The binder covered a largely hydrophobic patch on a YncE family protein from Actinomycetota, made up of an exposed β-strand edge and the strands and loops beside it. Every structure and binding effect described here was a computational prediction, not a measurement.

Target sequence: MGDTKVAVVSLEDYSVRWLEGVGLGPRHVVLSPDGRWLYSTNNKGGTVSKVDTTTGEVVADVSTGSQPRSMDISTDGTALYVVNYGSDSMTKLATDGMRELDEVPTGANPIGISYDDSTGRVWVASYAGTIDVYDEVI

Starting sequence of the 66-residue minibinder: QNLVITLDKGTNRYLTKAGIVPVLTVYPLTEKQREELIKVVRQLIRDFEEESDDDDDLLHIVIVKN

The two are predicted to dock like this:
Amino acid sequence: MGDTKVAVVSLEDYSVRWLEGVGLGPRHVVLSPDGRWLYSTNNKGGTVSKVDTTTGEVVADVSTGSQPRSMDISTDGTALYVVNYGSDSMTKLATDGMRELDEVPTGANPIGISYDDSTGRVWVASYAGTIDVYDEVI
Amino acid sequence: QNLVITLDKGTNRYLTKAGIVPVLTVYPLTEKQREELIKVVRQLIRDFEEESDDDDDLLHIVIVKN
């Protein structure tokens, strides 16, 4: 299995900070809207990490499901939607405290997710060829 | 607006070749920021391509304002 690295580049001084301590197998990375927080789906570890981009510190690492893969964040930065490829589910997390808000079944082997700001819906594409749509208030 | 560039040794090689400058050009940067960022990102990509020997290797380059 391949090695995964995360480099954070500052626009203030163009320095590079290599993130340490993220969970195993960071598969997908998203940023909070203000750039302060980085979230990583750690596929092998079954977790999602929250990282302070200013310090490089992992401030939370929480379980979601088996082989989390794609992830998206709400436009206001308050919720994460994570697809768990190995457990055929999507987990909704609150970014404040990284607390699970909900977990719902998906089609088999979900691989893609998109938060649609215009409708408040979440779209999940599964390897089985299905597309599932979830309302924001899941 | 935040920017994440992900390089997959086996596939993102094409994205890197085709699109690094265009991606950085459309992202809202000053001329100085673009010049400096291109230098840093190109070096990170060169190091990744030279040091990585597994097609499943990934590099996430995250660009932040802070």

The binder's second strand paired with the target's edge, using backbone hydrogen bonds from L58, H60, V62 and V64 to reach target residues between D3 and L11. The binder's third helix lay against target V9, L11, Y14, V16 and W18. Each candidate was made from the best design so far, called the working design, and its edits were carried forward only if it improved on that design.

With N2→E, L37→P and K65→F swapped in, predicted binding ended up far weaker. Binder N2 had hydrogen-bonded to the backbone of target S32 and P33, and binder L37 had rested on target L11. The candidate could not be placed reliably, so its contacts were unknown. Proline may have disrupted the third helix, although the loop edits could also have contributed.

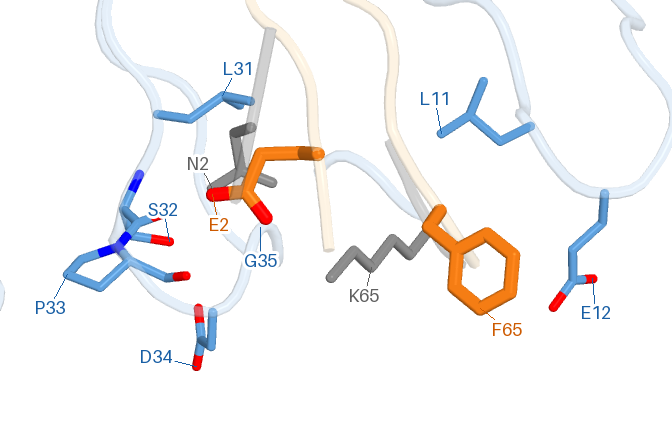
N2→E and K65→F near target L11, E12 and L31 to G35, with old side chains gray, new ones orange and target residues blue. In every panel, a dashed line is a polar contact in that particular model; the text follows the consensus of the predictions, so the two can differ.

Given L3→F, H60→F and N66→Q, the candidate was expected to surpass the working design in binding. At binder position 60, phenylalanine gave up histidine's hydrogen bond to the target P26 backbone, but extended its packing from target V6 and V29 to T4, R27 and H28. A larger nonpolar ring plausibly suited this site, though the edit was not tested alone. Binder F3 made no lasting contact, and Q66 preserved a backbone hydrogen bond to target S10. All three edits were kept.

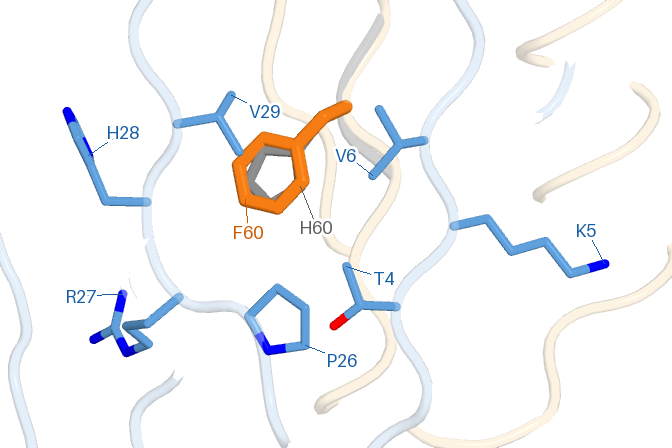
H60→F among target T4, V6 and P26 to V29.

The predicted binding outcome for T6→P, E36→Q and Q66→N, compared with the working design, was a loss. Binder Q36 still lay against target Y14, but the terminal N66 lost the hydrogen bonds to target S10 and T54. Binder position 6 had no stable target contact, so any harm from proline probably came through distortion of the first strand.

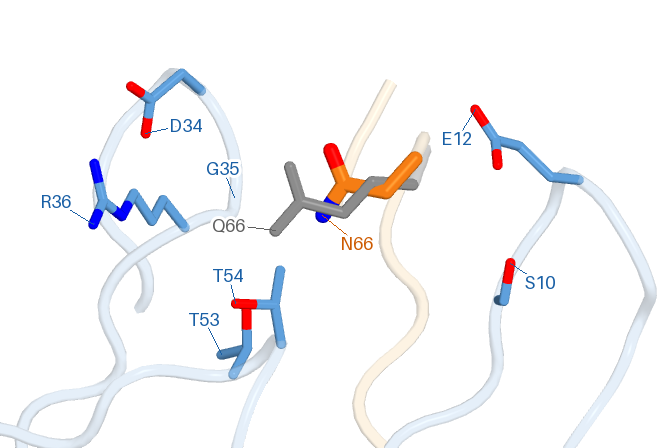
Q66→N beside target S10, E12 and T54.

Swapping in E51→Q, F60→M and I61→A produced a weaker predicted binder. Neutral Q51 could not retain the third helix's salt bridge to target K5. In the pairing strand, M60 no longer packed against target T4 and V6, while A61 shortened a side chain that had only grazed the target. Lost charge pairing and lost packing were both plausible causes.

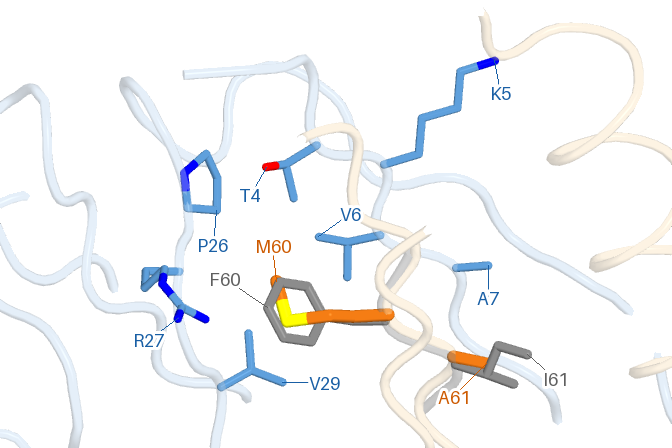
F60→M and I61→A with target T4 to A7, P26, R27 and V29.

With F3→M, L37→F and I63→V, binding was expected to fall short of the working design. The helical F37 gained contact with target V9, but the shorter V63 withdrew from it, and binder L29 left target L11. Binder M3 only brushed target L31. The added bulk seemed to rearrange the packing without improving it.

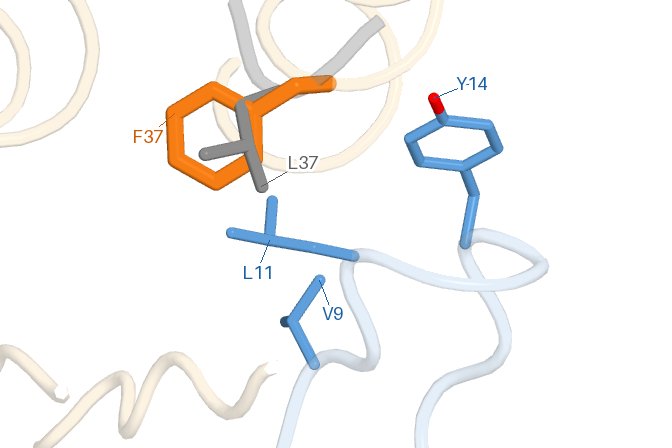
L37→F against target V9, L11 and Y14.

For K17→E, P22→E and D55→E, the computed outcome was a gain in binding over the working design. The contacts did not explain it: binder E22 only skimmed target H28, and the other two residues had no consistent partner. Removing proline may have steadied the second helix. The three glutamates were carried forward.

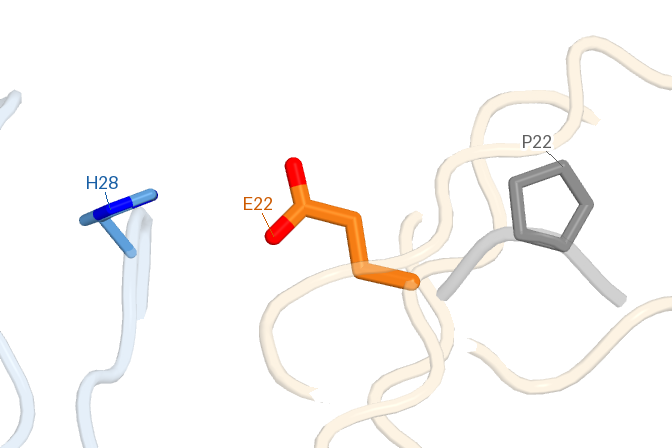
P22→E near target H28, with the old binder laid onto the new pose.

Once E22→P, F60→H and Q66→N were swapped in, the binder ended up far weaker in the prediction. All three restored starting residues. Binder H60 recovered its hydrogen bond to target P26 but lost the packing against T4, R27 and H28, and binder N66 let go of target S10. This supported the inference that broad packing at position 60 was worth more than that hydrogen bond.

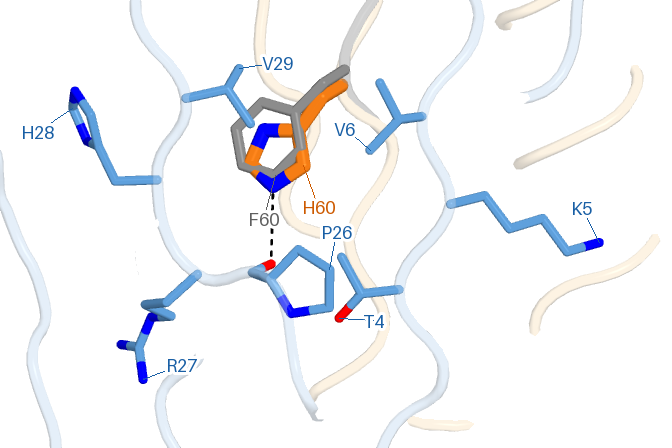
F60→H among target T4, V6 and P26 to V29.

Given D56→F and Q66→N, the candidate was expected to bind about as well as the working design. The loop residue F56 merely grazed target G2, leaving its ring little to cover. This time binder N66 held the backbone hydrogen bond to target S10 and added a bond to T54, suggesting that asparagine could be tolerated at the terminus. Neither edit was kept.

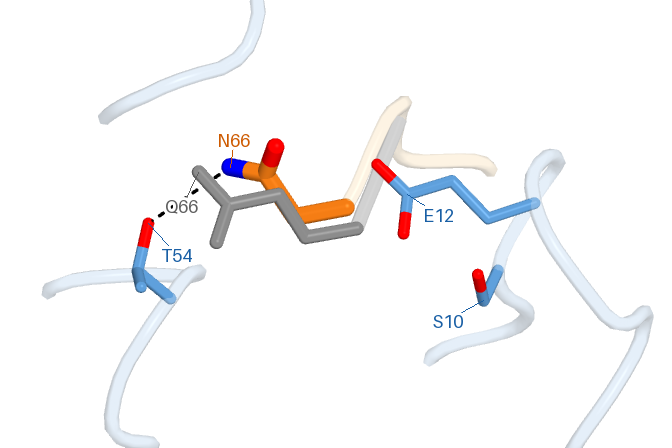
Q66→N with target S10, E12 and T54.

The modelled outcome for L24→W and V26→L, set against the working design, was a loss of binding. Both edits enlarged side chains in the second helix. Binder L26 reached target P33 as well as L31, but W24 made only glancing contact with target V29, V30 and L31, where leucine had packed. Tryptophan may have been too bulky to settle there.

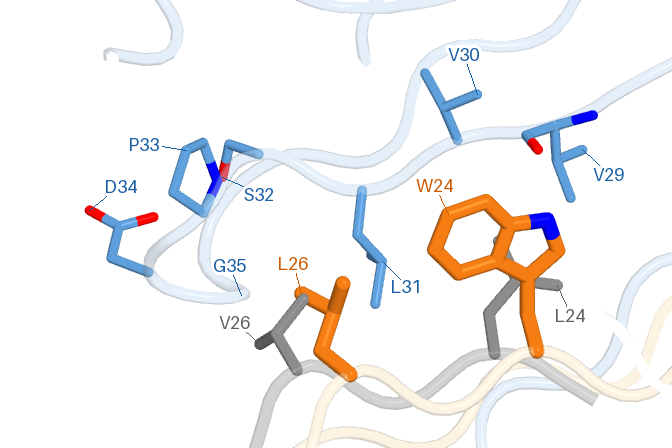
L24→W and V26→L along target V29 to G35.

Swapping in Q33→E and Q66→N left predicted binding much like that of the working design. Binder E33, in the third helix, leaned on target L11 as the similarly shaped glutamine had. Binder N66 added hydrogen bonds to target T53 and T54, perhaps with little net benefit because exposed polar groups can also bond to water. The working design stood.

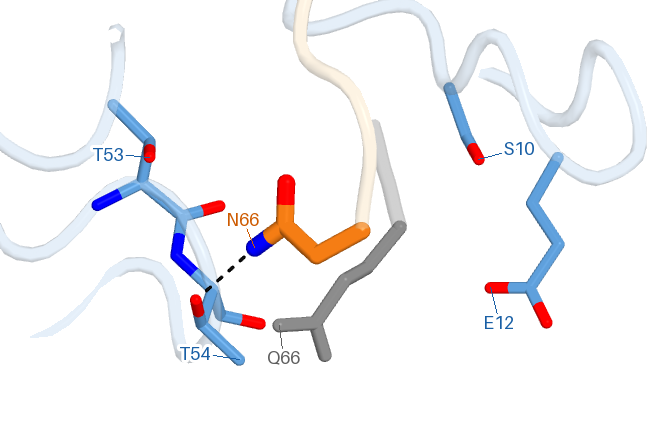
Q66→N near target S10, T53 and T54.

Carrying L58→E and V64→I, the candidate was expected to bind less well than the working design. Both positions retained their strand pairing, and I64 touched target V8 and T53 as valine had. Binder E58, however, lost leucine's packing against target T4 and R27 and formed no salt bridge with the arginine. That loss was the most visible explanation, though I64 could not be excluded.

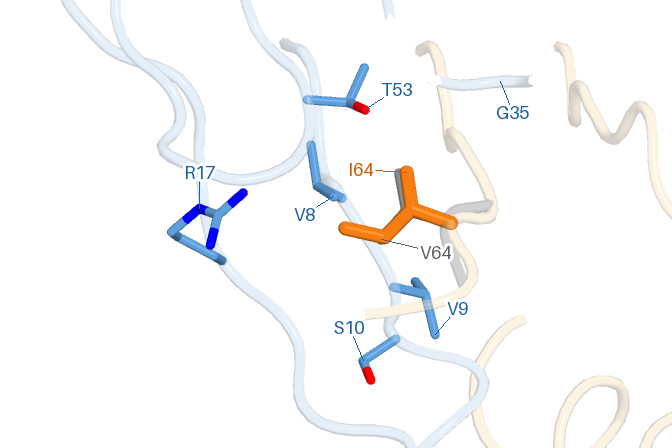
V64→I beside target V8, G35 and T53.

Relative to the working design, V26→E with D57→Y was a wash in predicted binding. Binder E26 lost contact with target L31, and the loop residue Y57 stayed against target D3 without aspartate's hydrogen bond. New packing, including binder F48 against target D3 and K5, may have compensated. These edits were left behind.

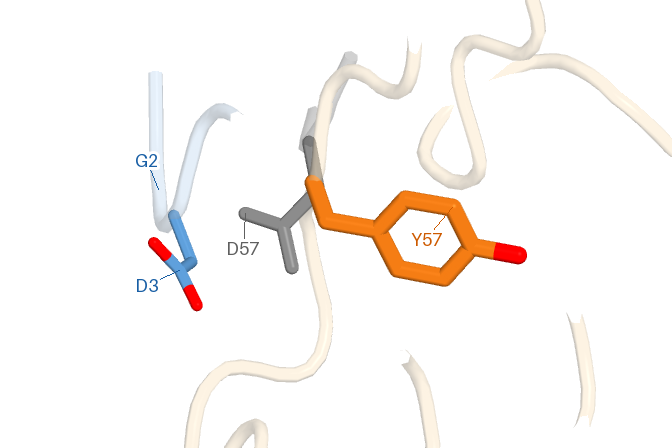
D57→Y next to target G2 and D3.

With V26→N, L59→I and V62→M swapped in, modelled binding became far weaker. In the pairing strand, I59 kept target W18 but lost K5, while M62 exchanged target L31 for V8 and T53. Binder N26 also left target L31, but the previous candidate had tolerated that loss, so the reshaped strand side chains were the likelier cause.

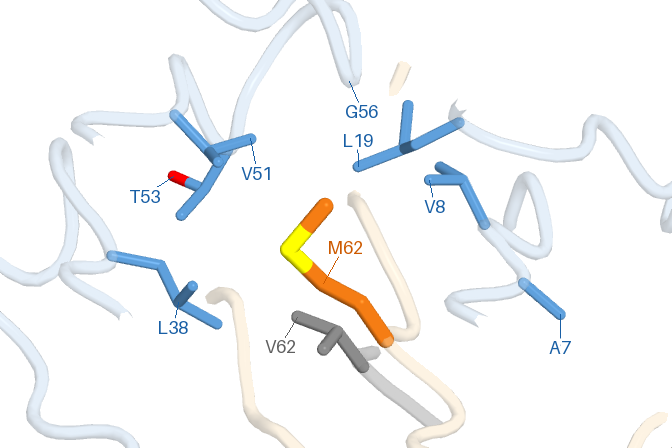
V62→M among target V8, L38 and T53.

Given F60→L and V64→I, the candidate was expected to trail the working design in binding. Binder L60 still met target T4, V6 and V29 but no longer covered R27 and H28, suggesting that hydrophobicity could not replace the ring's breadth. Binder I64 shifted from target T53 to L31 and, having now appeared in two losses, may have shared responsibility.

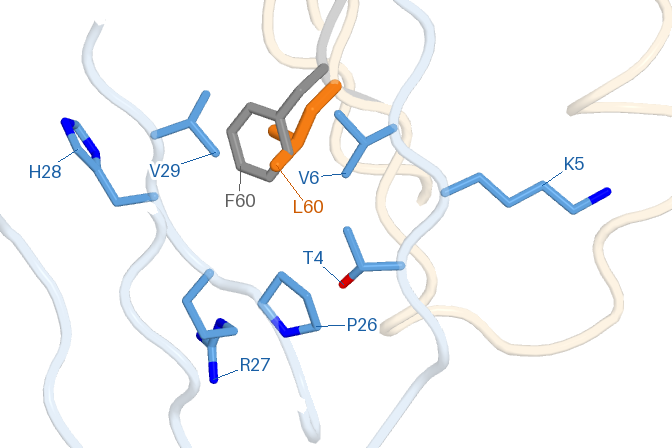
F60→L with target T4, V6 and P26 to V29.

For E36→Q and L44→F, the computed binding outcome against the working design was a loss. Both lay in the third helix, where Q36 stayed on target Y14 and F44 added target A7 and V9 to its contacts with V16 and W18. The contacts alone did not account for the result. Crowding by the ring or removal of the negative charge might have done so.

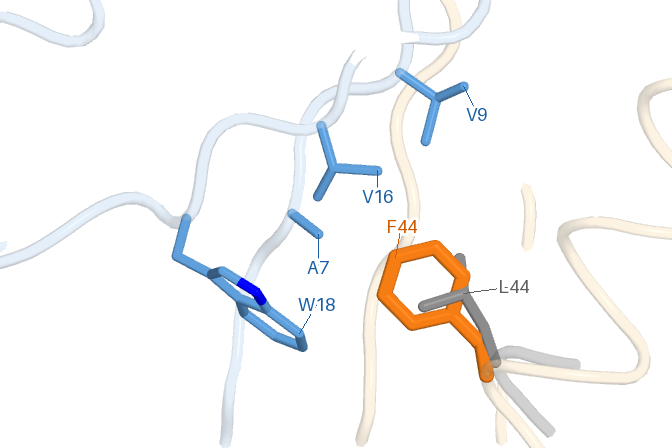
L44→F facing target A7, V9, V16 and W18.

Swapping in L44→A and D56→Q gave a binder predicted to be weaker. The small A44 reached target W18 but not V16, and the salt bridge from binder E51 to target K5 disappeared. New contacts, including a backbone hydrogen bond from the loop residue Q56 to target G2, apparently did not make up the difference.

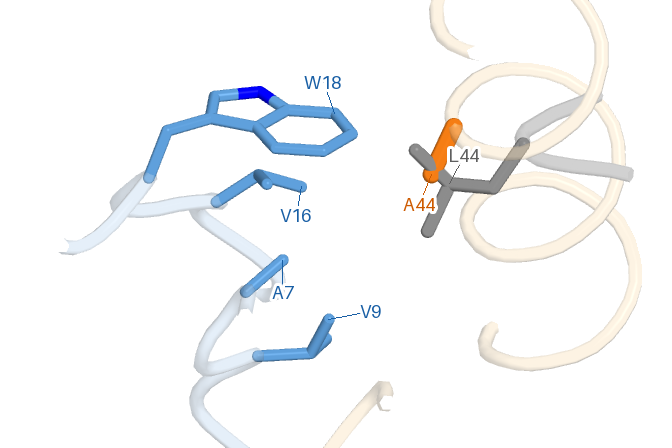
L44→A facing target A7, V9, V16 and W18.

With N12→A and V26→K, the candidate was expected to outdo the working design in binding. Neither new residue held a stable target contact, and valine's packing against target L31 was gone, so the benefit was presumably indirect. Alanine and lysine favor helices more than the residues they replaced, which may have helped the first and second helices. Elsewhere, binder F60 gained target P26 and binder V64 gained target G35, while binder L58 lost target T4. Both edits were kept.

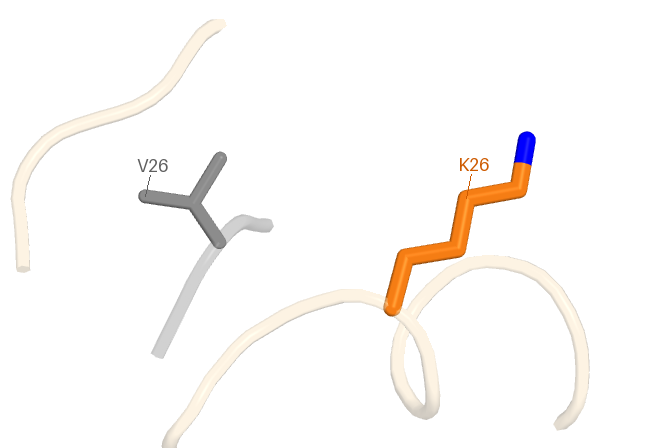
V26→K, with the old binder laid onto the new pose and no target residue close enough to be drawn.

The predicted outcome for L44→M, I63→Y and Q66→V, compared with the working design, was a large loss of binding. Binder M44 traded target A7 for V9, and V66 lost the backbone hydrogen bond to target S10. Binder Y63 still touched target V9 and L11, but binder L29 and Q33 both left target L11. The larger tyrosine may have disturbed that cluster, although the three effects could not be separated.

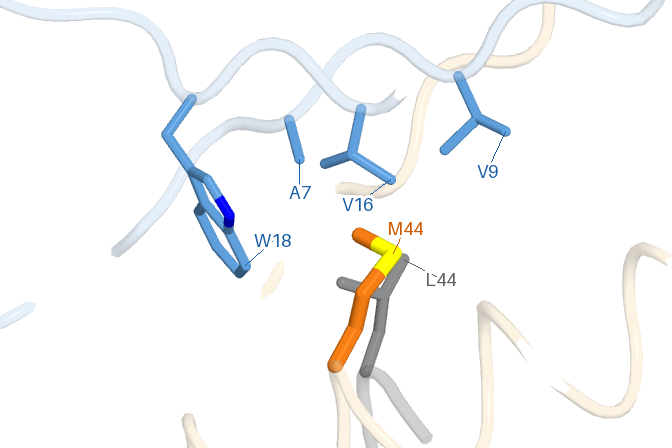
L44→M beside target A7, V9, V16 and W18.

When V40→M and L58→H were swapped in, computed binding ended up weaker. Binder M40 moved from target V9 to V16, which binder L44 ceased to touch, as though the longer side chain had displaced its helical neighbor. Binder H58 gained hydrogen bonds to target T4 and R27 but lost the backbone pairing with D3, possibly loosening that end of the strand.

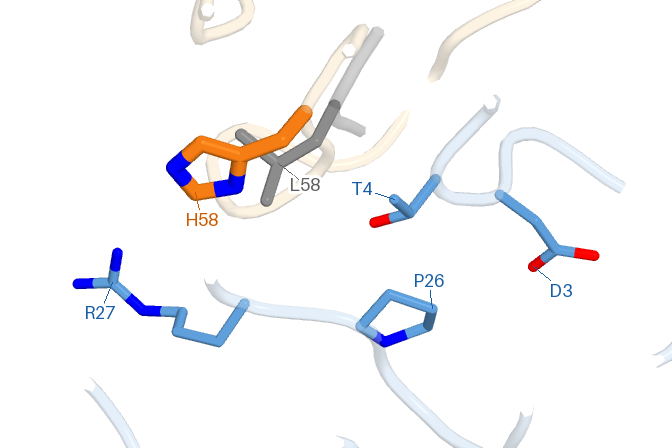
L58→H among target D3, T4, P26 and R27.

The best design overall therefore carried L3→F, N12→A, K17→E, P22→E, V26→K, D55→E, H60→F and N66→Q. It was predicted to bind far better than the starting design, and its interface was modelled with confidence.

Final sequence: QNFVITLDKGTARYLTEAGIVEVLTKYPLTEKQREELIKVVRQLIRDFEEESDDEDDLLFIVIVKQ

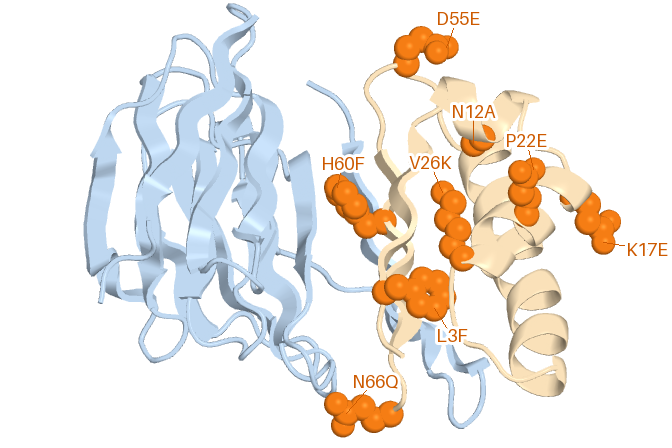
The whole final complex, with the target pale blue, the binder pale orange and side chains that differ from the start as orange spheres.

The predictions favored a binder strand paired along target D3 to L11 and lined with well-fitted hydrophobic side chains: L58, L59, F60, V62, I63 and V64. The most consistent preference was for phenylalanine at binder position 60, spanning target T4, V6 and P26 to V29. Candidates with histidine, methionine or leucine there all fared worse, though each also carried other edits. On the third helix, the predictions favored the moderate aliphatic side chains L37, V40 and L44 over target L11, V9, V16 and W18. At binder position 66, either glutamine or asparagine served when the backbone hydrogen bond to target S10 survived, and helix-friendly residues away from the main contacts accompanied gains.

The changes to avoid, as far as these combined edits showed, were proline in the binder's helices or strands, polar replacements for L58, extra bulk at positions 24, 37 and 40, a larger or smaller residue at 44, and reshaped side chains at 59 and 62 to 64. Added contacts alone did not reliably improve predicted binding, which favored intact strand pairing and a close hydrophobic fit.